# Redesigning a minibinder for a response regulator receiver domain

The starting design was a helical minibinder of 78 residues, set against a response regulator receiver domain-containing protein from Flavobacteriaceae.

Target sequence: MKKLKNILLVDDDIATNFINKKIINDSHCAEHVDAVTSGKAALDYLVSKTENLDQPELIFLDINMPAMNGWEFLEEYKKLKDSQKAKIIIVMLTTSLNPDDYDKAKEIPEIDDFKNKPLNNQAIEDIMTKYFPES

Starting binder: GREELMQAFDDLWNALFNGEGDPAEEAQRLKRELRKVAPEEAVRGIFDLFEMAKKAEPEDRPFYRAAIRRYLLRQADQ

Predicted structure:
């Protein structure tokens, strides 16, 4: 399984970020895991990177955040330079089985996949195999 | 309702980590309440978090408690 340089967690719930960070670290799939608690903070994180190689290779994005929710984050993310977005895989996280959220996600090309919260080892393995296969 | 679900959660947590009751009985009660408002995938996900909390260091357990509480409120408020 490939080892990523960094993964970004975007969730307003500090406890969820802690749990997901622990799951990712225990899987040994990333050298670094950063966490932010808002869509605005996620955008600032991405804009602060000067080169594509400094960007996270994978973002786990919560749908339901106050102020700037996951959908609103994606609208701003679309406006970033292509060089700032290249090679970033975005996985949406949801606690909801609301069909409208799944249908909406399908219409957004920036979303690569979606998974239920909480994350587990199987979900991490599935993502790494599908999007980050070893050559 | 919401209040019964959250009480069942508190009772299970106390039974697991504070020695205040029967964990098996409280787990059954929480499952009953949760199935009224949530699909089976959500029920399994919540109980996976309890299993993680049981394996966690005691100082980390408050993070699991907070995350489970938030997921339960999300289900109850749907």
């Amino acid at each position: 399984m490939k080892k990523l340089k960094n993964i970004l967690l975007v969730d307003d719930d500090i406890a969820t970020n802690f749990i997901n960070k622990k799951i990712i670290n225990d899987s040994h799939c990333a050298e670094h895991v950063d966490a932010v608690t808002s869509g605005k903070a996620a955008l600032d994180y991405l804009v602060s990177k000067t080169e594509n190689l400094d960007q996270p290779e994978l973002i786990f994005l919560d749908i339901n955040m106050p102020a700037m929710n996951g959908w609103e984050f994606l609208e701003e993310y679309k406006k970033l330079k292509d060089s700032q977005k290249a090679k970033i895989i975005i996985v949406m996280l949801t606690t909801s089985l609301n069909p409208d959220d799944y249908d909406k996600a399908k219409e957004i090309p920036e979303i690569d996949d979606f998974k239920n919260k909480p994350l587990n080892n199987q979900a991490i393995e599935d993502i790494m195999t599908k999007y980050f296969p070893e050559s | 309702g919401r209040e019964e679900l959250m009480q069942a959660f508190d009772d299970l947590w106390n039974a697991l980590f504070n020695g205040e009751g029967d964990p098996a009985e409280e787990a059954q009660r929480l499952k009953r309440e949760l199935r009224k408002v949530a699909p089976e995938e959500a029920v399994r996900g919540i109980f996976d978090l309890f299993e993680m909390a049981k394996k966690a260091e005691p100082e980390d357990r408050p993070f699991y408690r907070a995350a489970i509480r938030r997921y339960l409120l999300r289900q109850a408020d749907q």

Every structure and effect reported here was computed rather than measured.

The binder faced the target with its third and fourth helices. From helix 3, L49 and M52 rested on the target's hydrophobic I19, I23 and P118. Along helix 4, D60, F63, Y64 and A67 covered target residues A15, F18 and I19, while R70 paired with the target's D12 and D13. Farther along, Y71, R74 and Q75 met the target loops bearing T95, K117 and P118.

## Mutant 1: Q75->R

Binder Q75, near the end of helix 4, formed a hydrogen bond to the backbone of target T95. The arginine mutant was predicted to bind more strongly than the starting design. R75 made the same hydrogen bond, so the contacts did not explain the gain. The substitution was carried forward.

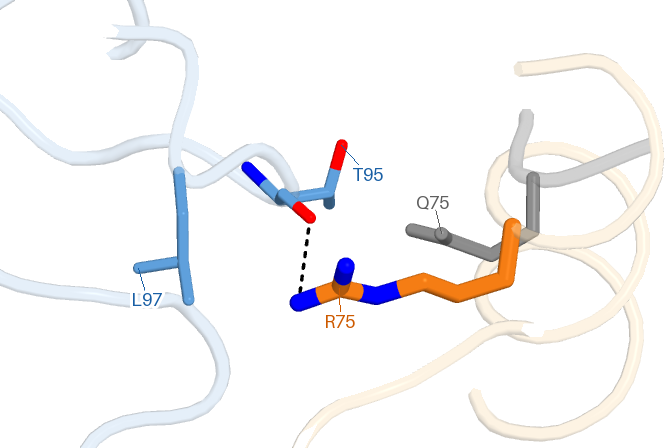
Q75->R beside target T95 and L97, with the old side chain gray, the new one orange and the target residues blue. In every panel, a dashed line is a polar contact in that particular model; the text follows the consensus of the predictions, so the two can differ.

## Mutant 2: F63->A

Binder F63 lay against A15 and F18 on a target helix. With F63->A, the modelled complex seemed far more loosely bound, and the binder could not be placed reliably. A lone methyl group probably left too much of this hydrophobic surface uncovered. F63 was retained.

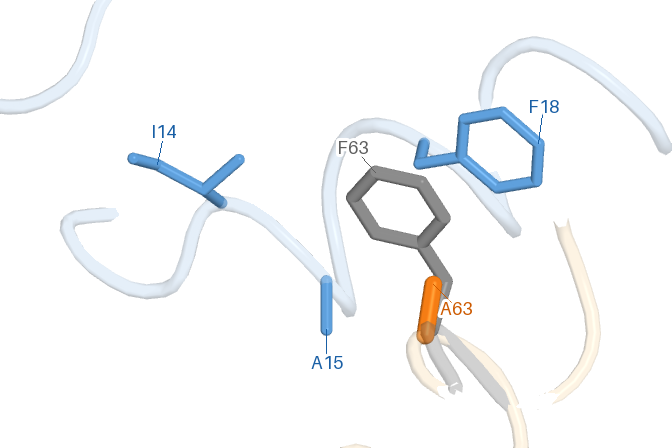
F63->A, laid onto the earlier design's pose, with target I14, A15 and F18.

## Mutant 3: Y64->M

The neighbouring binder residue, Y64, contacted target I19. Against the best design so far, the methionine mutant lost heavily on predicted affinity and had no dependable binding arrangement. Methionine is hydrophobic, but its flexible chain may have been a poor replacement for a broad, rigid ring. Y64 stayed.

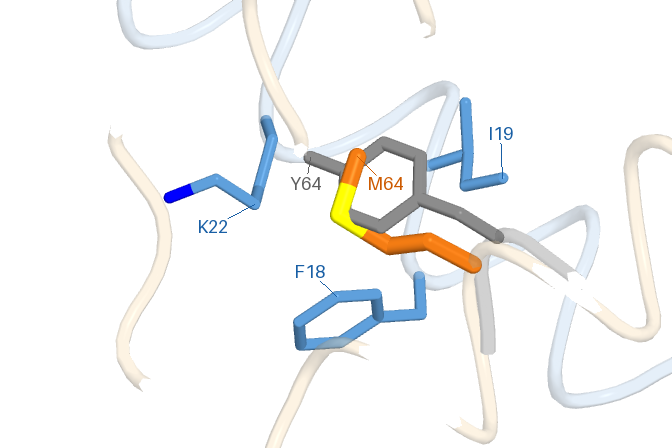
Y64->M near target F18, I19 and K22.

## Mutant 4: M52->V and R70->E

Binder M52 touched target I23, while R70 formed salt bridges with target D12 and D13. Introduced together, the substitutions severely impaired predicted binding, leaving the binder's position uncertain. Glutamate would be expected to repel the two aspartates, and the shorter valine might not reach I23. Their effects could not be separated, and both were discarded.

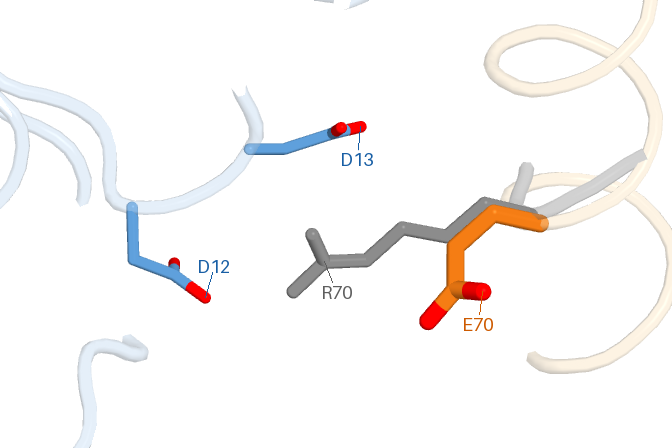
R70->E, superimposed on the earlier design's pose, with target D12 and D13.

## Mutant 5: A67->Q

Binder A67, midway along helix 4, sat against target A15. After A67->Q, the computed affinity was much lower, and no trustworthy arrangement of the complex emerged. Alanine lets helices approach closely, and there was probably too little room for glutamine. The substitution was dropped.

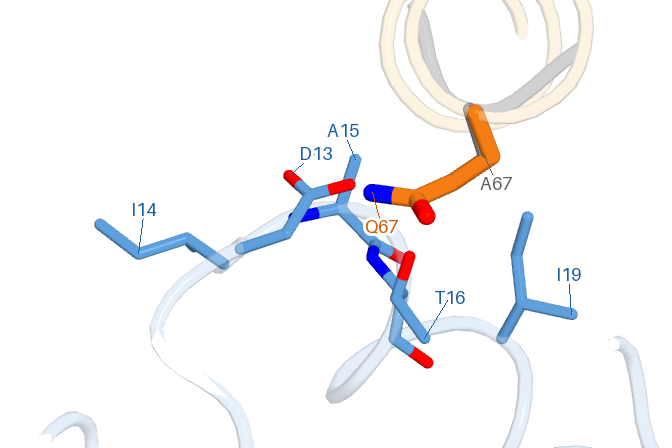
A67->Q, overlaid on the earlier design's pose, among target D13, I14, A15, T16 and I19.

## Mutant 6: D60->R

Binder D60, early in helix 4, leaned on target F18. The arginine mutant was predicted to bind far less strongly than the best design so far. Its placement was too uncertain to reveal a cause, although the added bulk or the reversed charge could have been responsible. D60 was kept.

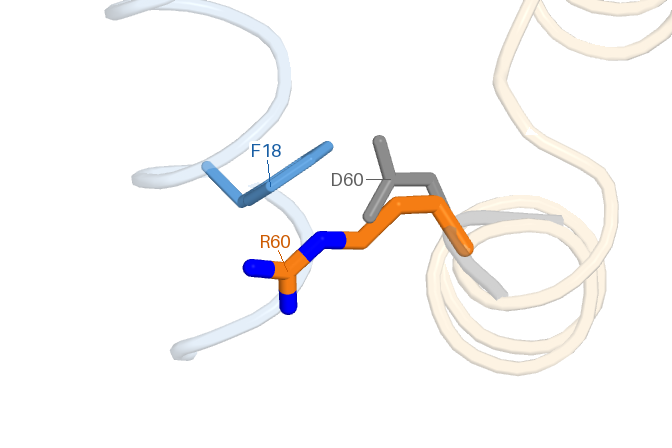
D60->R, laid onto the earlier design's pose, beside target F18.

## Mutant 7: R75->D

Binder R75 donated a hydrogen bond to the backbone of target T95. With R75->D, the modelled complex seemed more loosely bound. D75 only grazed target T94 and T95, and binder Y71 lost contact with T95, although binder R74 gained one with T94. The short aspartate side chain cannot donate a hydrogen bond, which probably contributed to the loss. R75 remained.

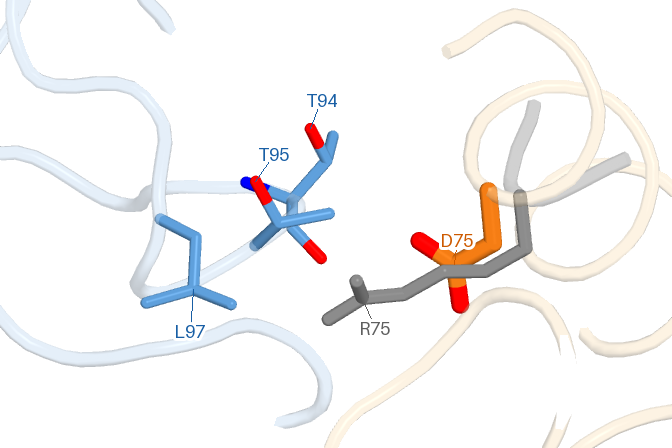
R75->D near target T94, T95 and L97.

## Mutant 8: L49->H

In the best design so far, L49 on binder helix 3 rested against target P118. The histidine mutant won on predicted affinity. H49 touched both I19 and P118, and new contacts joined binder I46, M52 and R75 to target P118, K22 and L97, respectively. The flat imidazole ring may have allowed a snugger fit across the interface. H49 was carried forward alongside R75.

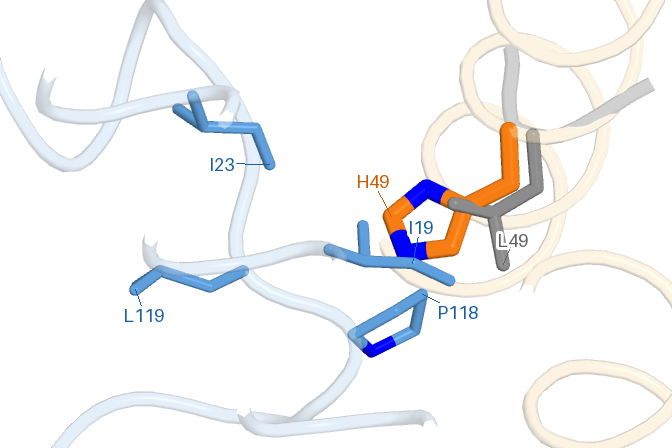
L49->H with target I19, I23, P118 and L119.

## Mutant 9: Y71->Q

Binder Y71 lay against target loop residues T95, K117 and P118. When introduced into this binder, Y71->Q greatly improved predicted binding.

Q71 kept the contacts with K117 and P118 but gave up T95. Elsewhere, binder H49 gained a hydrogen bond to the backbone of target L119, and binder P39 and R74 reached target N116 and N64, respectively, while R75 lost touch with target L97. Removing the bulky ring probably let neighbouring residues settle against the loops. Q71 was adopted.

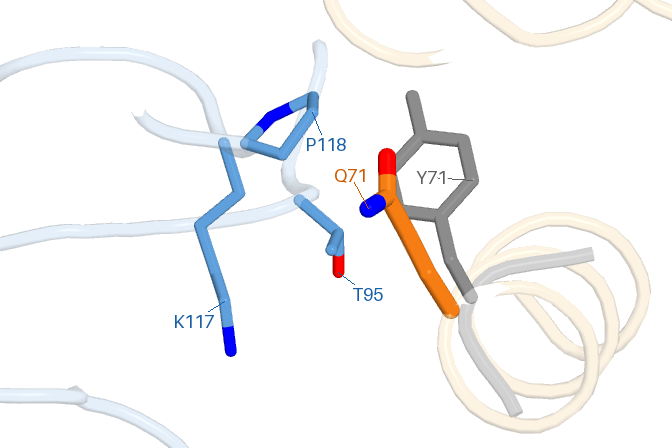
Y71->Q beside target T95, K117 and P118.

## Mutant 10: I46->L

Binder I46, in helix 3, touched target P118. After I46->L, the computed affinity was about the same. Leucine also met P118, suggesting that this hydrophobic contact was insensitive to where the side chain branched. I46 was left in place.

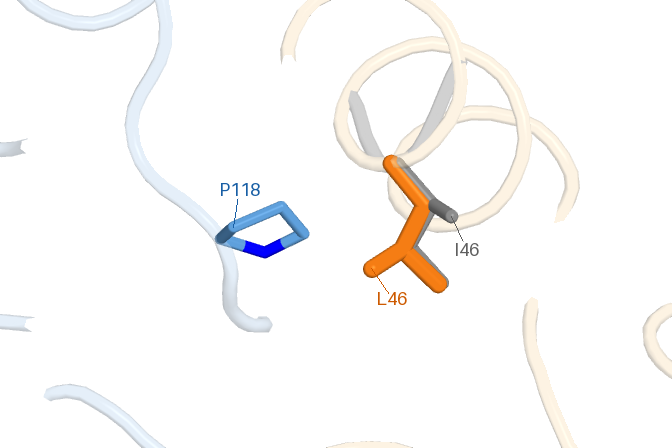
I46->L next to target P118.

## Mutant 11: D60->E

Binder D60 still rested on target F18. The glutamate mutant was predicted to bind about as strongly as the best design so far, and E60 preserved that contact. Unlike the change to arginine, this one kept the negative charge and added little bulk, either of which could explain the tolerance. The design continued with D60.

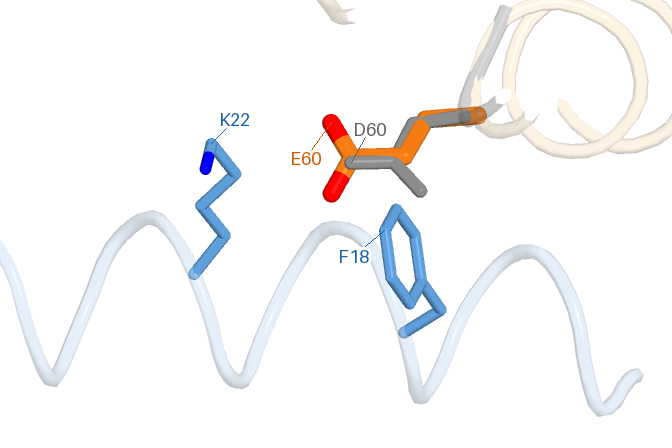
D60->E near target F18 and K22.

## Mutant 12: D60->W and R75->N

Binder D60 contacted target F18. R75 by now lay against target T95 and formed hydrogen bonds to N116 and the backbones of T95 and K117. With both substitutions, the modelled complex seemed much more loosely bound and lacked a well-defined geometry. Asparagine was probably too short to maintain the arginine's network, and tryptophan may have crowded F18. Neither could be blamed individually, and neither was kept.

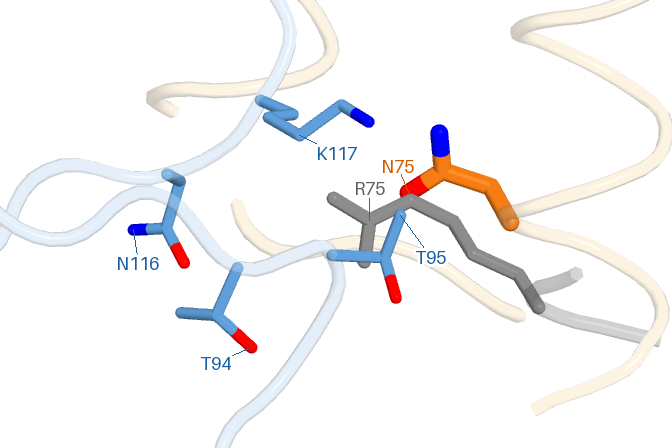
R75->N with target T94, T95, N116 and K117.

## Mutant 13: Q71->L

Binder Q71 sat against target K117 and P118. Against the best design so far, the leucine mutant roughly tied on predicted affinity. L71 held both contacts, although binder P39 parted from target N116 and H49 lost its hydrogen bond to target L119. The tie suggested that moderate size mattered more than polarity at position 71. Q71 was retained.

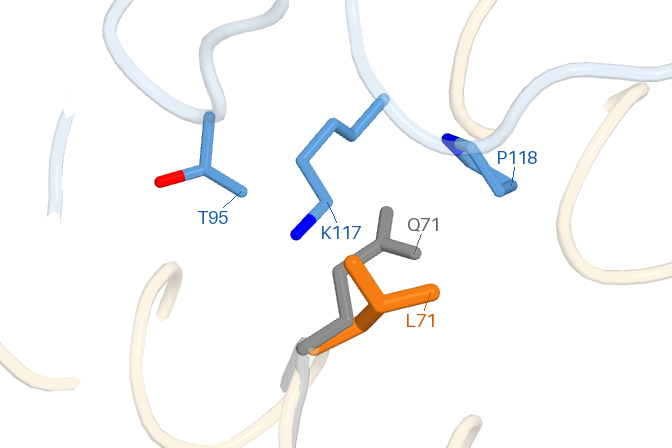
Q71->L near target T95, K117 and P118.

## Mutant 14: A67->G and R74->E

Binder A67 touched target A15. Binder R74 formed salt bridges with target D12 and D62, made a hydrogen bond to the N64 backbone and contacted N64 and T95, but it also lay near the target's positively charged K117. Introduced together, the substitutions improved predicted binding.

G67 only brushed target D13, A15, T16 and I19. E74 lay against target T95 and formed a hydrogen bond to it, while binder R75 lost its bond to the T95 backbone. The salt bridges from position 74 were gone, and the glutamate sat near the similarly charged D62.

The new hydrogen bond and relief from repulsion by K117 may have outweighed these costs, or glycine may have eased a tight fit between the helices. Neither substitution was tested alone, so the gain belonged to the pair. Both were carried forward.

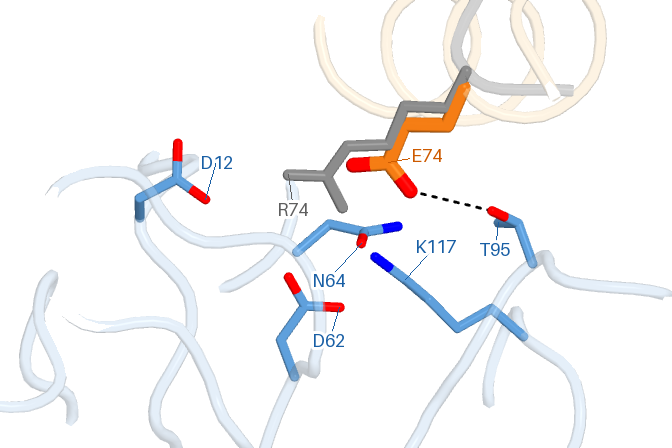
R74->E among target D12, D62, N64, T95 and K117.

## Mutant 15: Q71->F

Binder Q71 now rested on target P118. After Q71->F, the computed affinity was lower. F71 touched target T95, K117 and P118, and binder R75 regained its bond to the T95 backbone. However, binder E74 lost its hydrogen bond to T95, and binder P39 separated from target L97 and N116. As with tyrosine, a large ring seemed to make its own contacts at the expense of others. Q71 stayed.

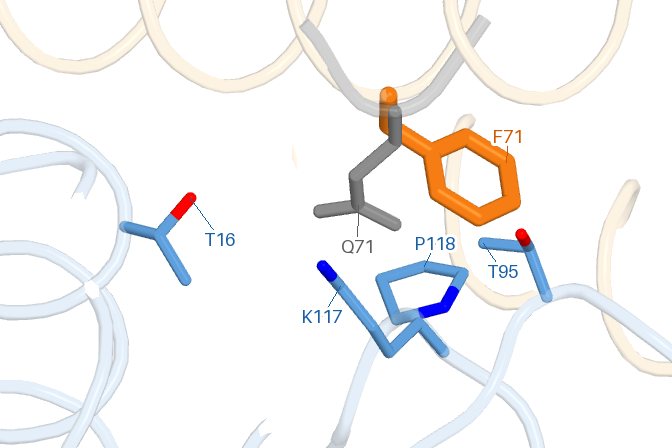
Q71->F with target T16, T95, K117 and P118.

## Mutant 16: Y64->F

Binder Y64 covered target F18 and I19. The phenylalanine mutant was predicted to bind about as strongly as the best design so far. F64 kept both contacts, although binder M52 no longer reached I19. Together with the methionine result, this suggested that the ring mattered and the hydroxyl was dispensable. Y64 was kept.

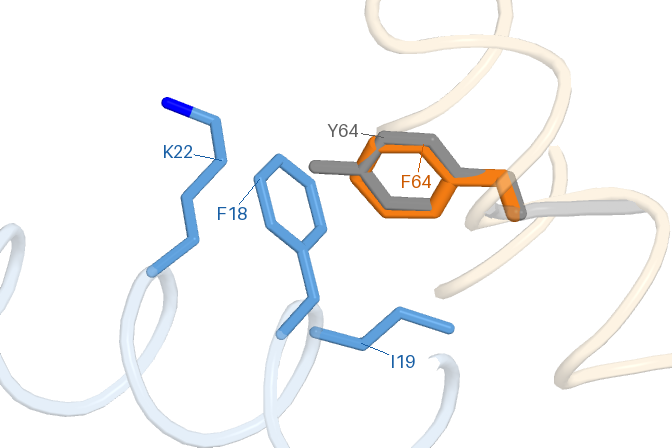
Y64->F beside target F18, I19 and K22.

## Mutant 17: F63->Q

Binder F63 lay across target A15 and F18. With F63->Q, the modelled complex seemed about as tightly bound. Q63 lost A15 but still met F18. Reaching F18 may therefore have mattered more than aromatic character, although the alanine comparison had been made in an earlier design. F63 remained.

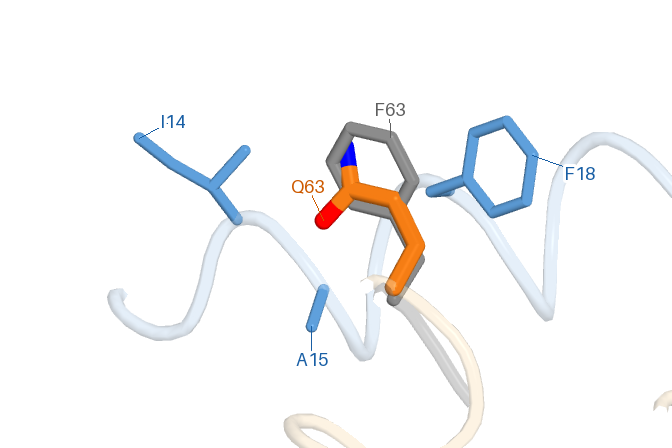
F63->Q near target I14, A15 and F18.

## The final design

The best design overall was mutant 14, which carried L49->H, A67->G, Y71->Q, R74->E and Q75->R. It was predicted to bind far more strongly than the starting design, and its interface was modelled with confidence.

Final sequence: GREELMQAFDDLWNALFNGEGDPAEEAQRLKRELRKVAPEEAVRGIFDHFEMAKKAEPEDRPFYRAGIRRQLLERADQ

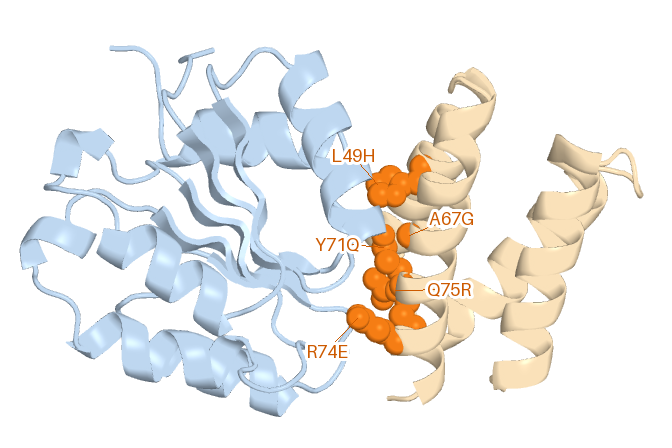
The final complex, with the target pale blue, the binder pale orange and the side chains that differ from the start shown as orange spheres.

## What this target wants from a binder

Over the target's helical patch of A15, F18, I19 and I23, the predictions favored an aromatic ring at binder position 64, a side chain long enough to reach F18 at 63, a very small residue at 67 and an acidic one at 60. Histidine at 49 linked this patch to the target's P118 loop, where either isoleucine or leucine served at binder position 46. The predictions also favored retaining binder M52 on the patch and R70 beside target D12 and D13, although these were only changed together.

At the target loops, the predictions favored a medium-sized glutamine or leucine at binder position 71 and a long hydrogen-bond donor, arginine, at 75. Glutamate at 74, bonded to target T95, was favored in combination with glycine at 67.

The choices disfavored by the predictions were arginine at 60, alanine at 63, methionine at 64, glutamine at 67, aromatic rings at 71 and aspartate at 75, along with the pairs M52->V with R70->E and D60->W with R75->N.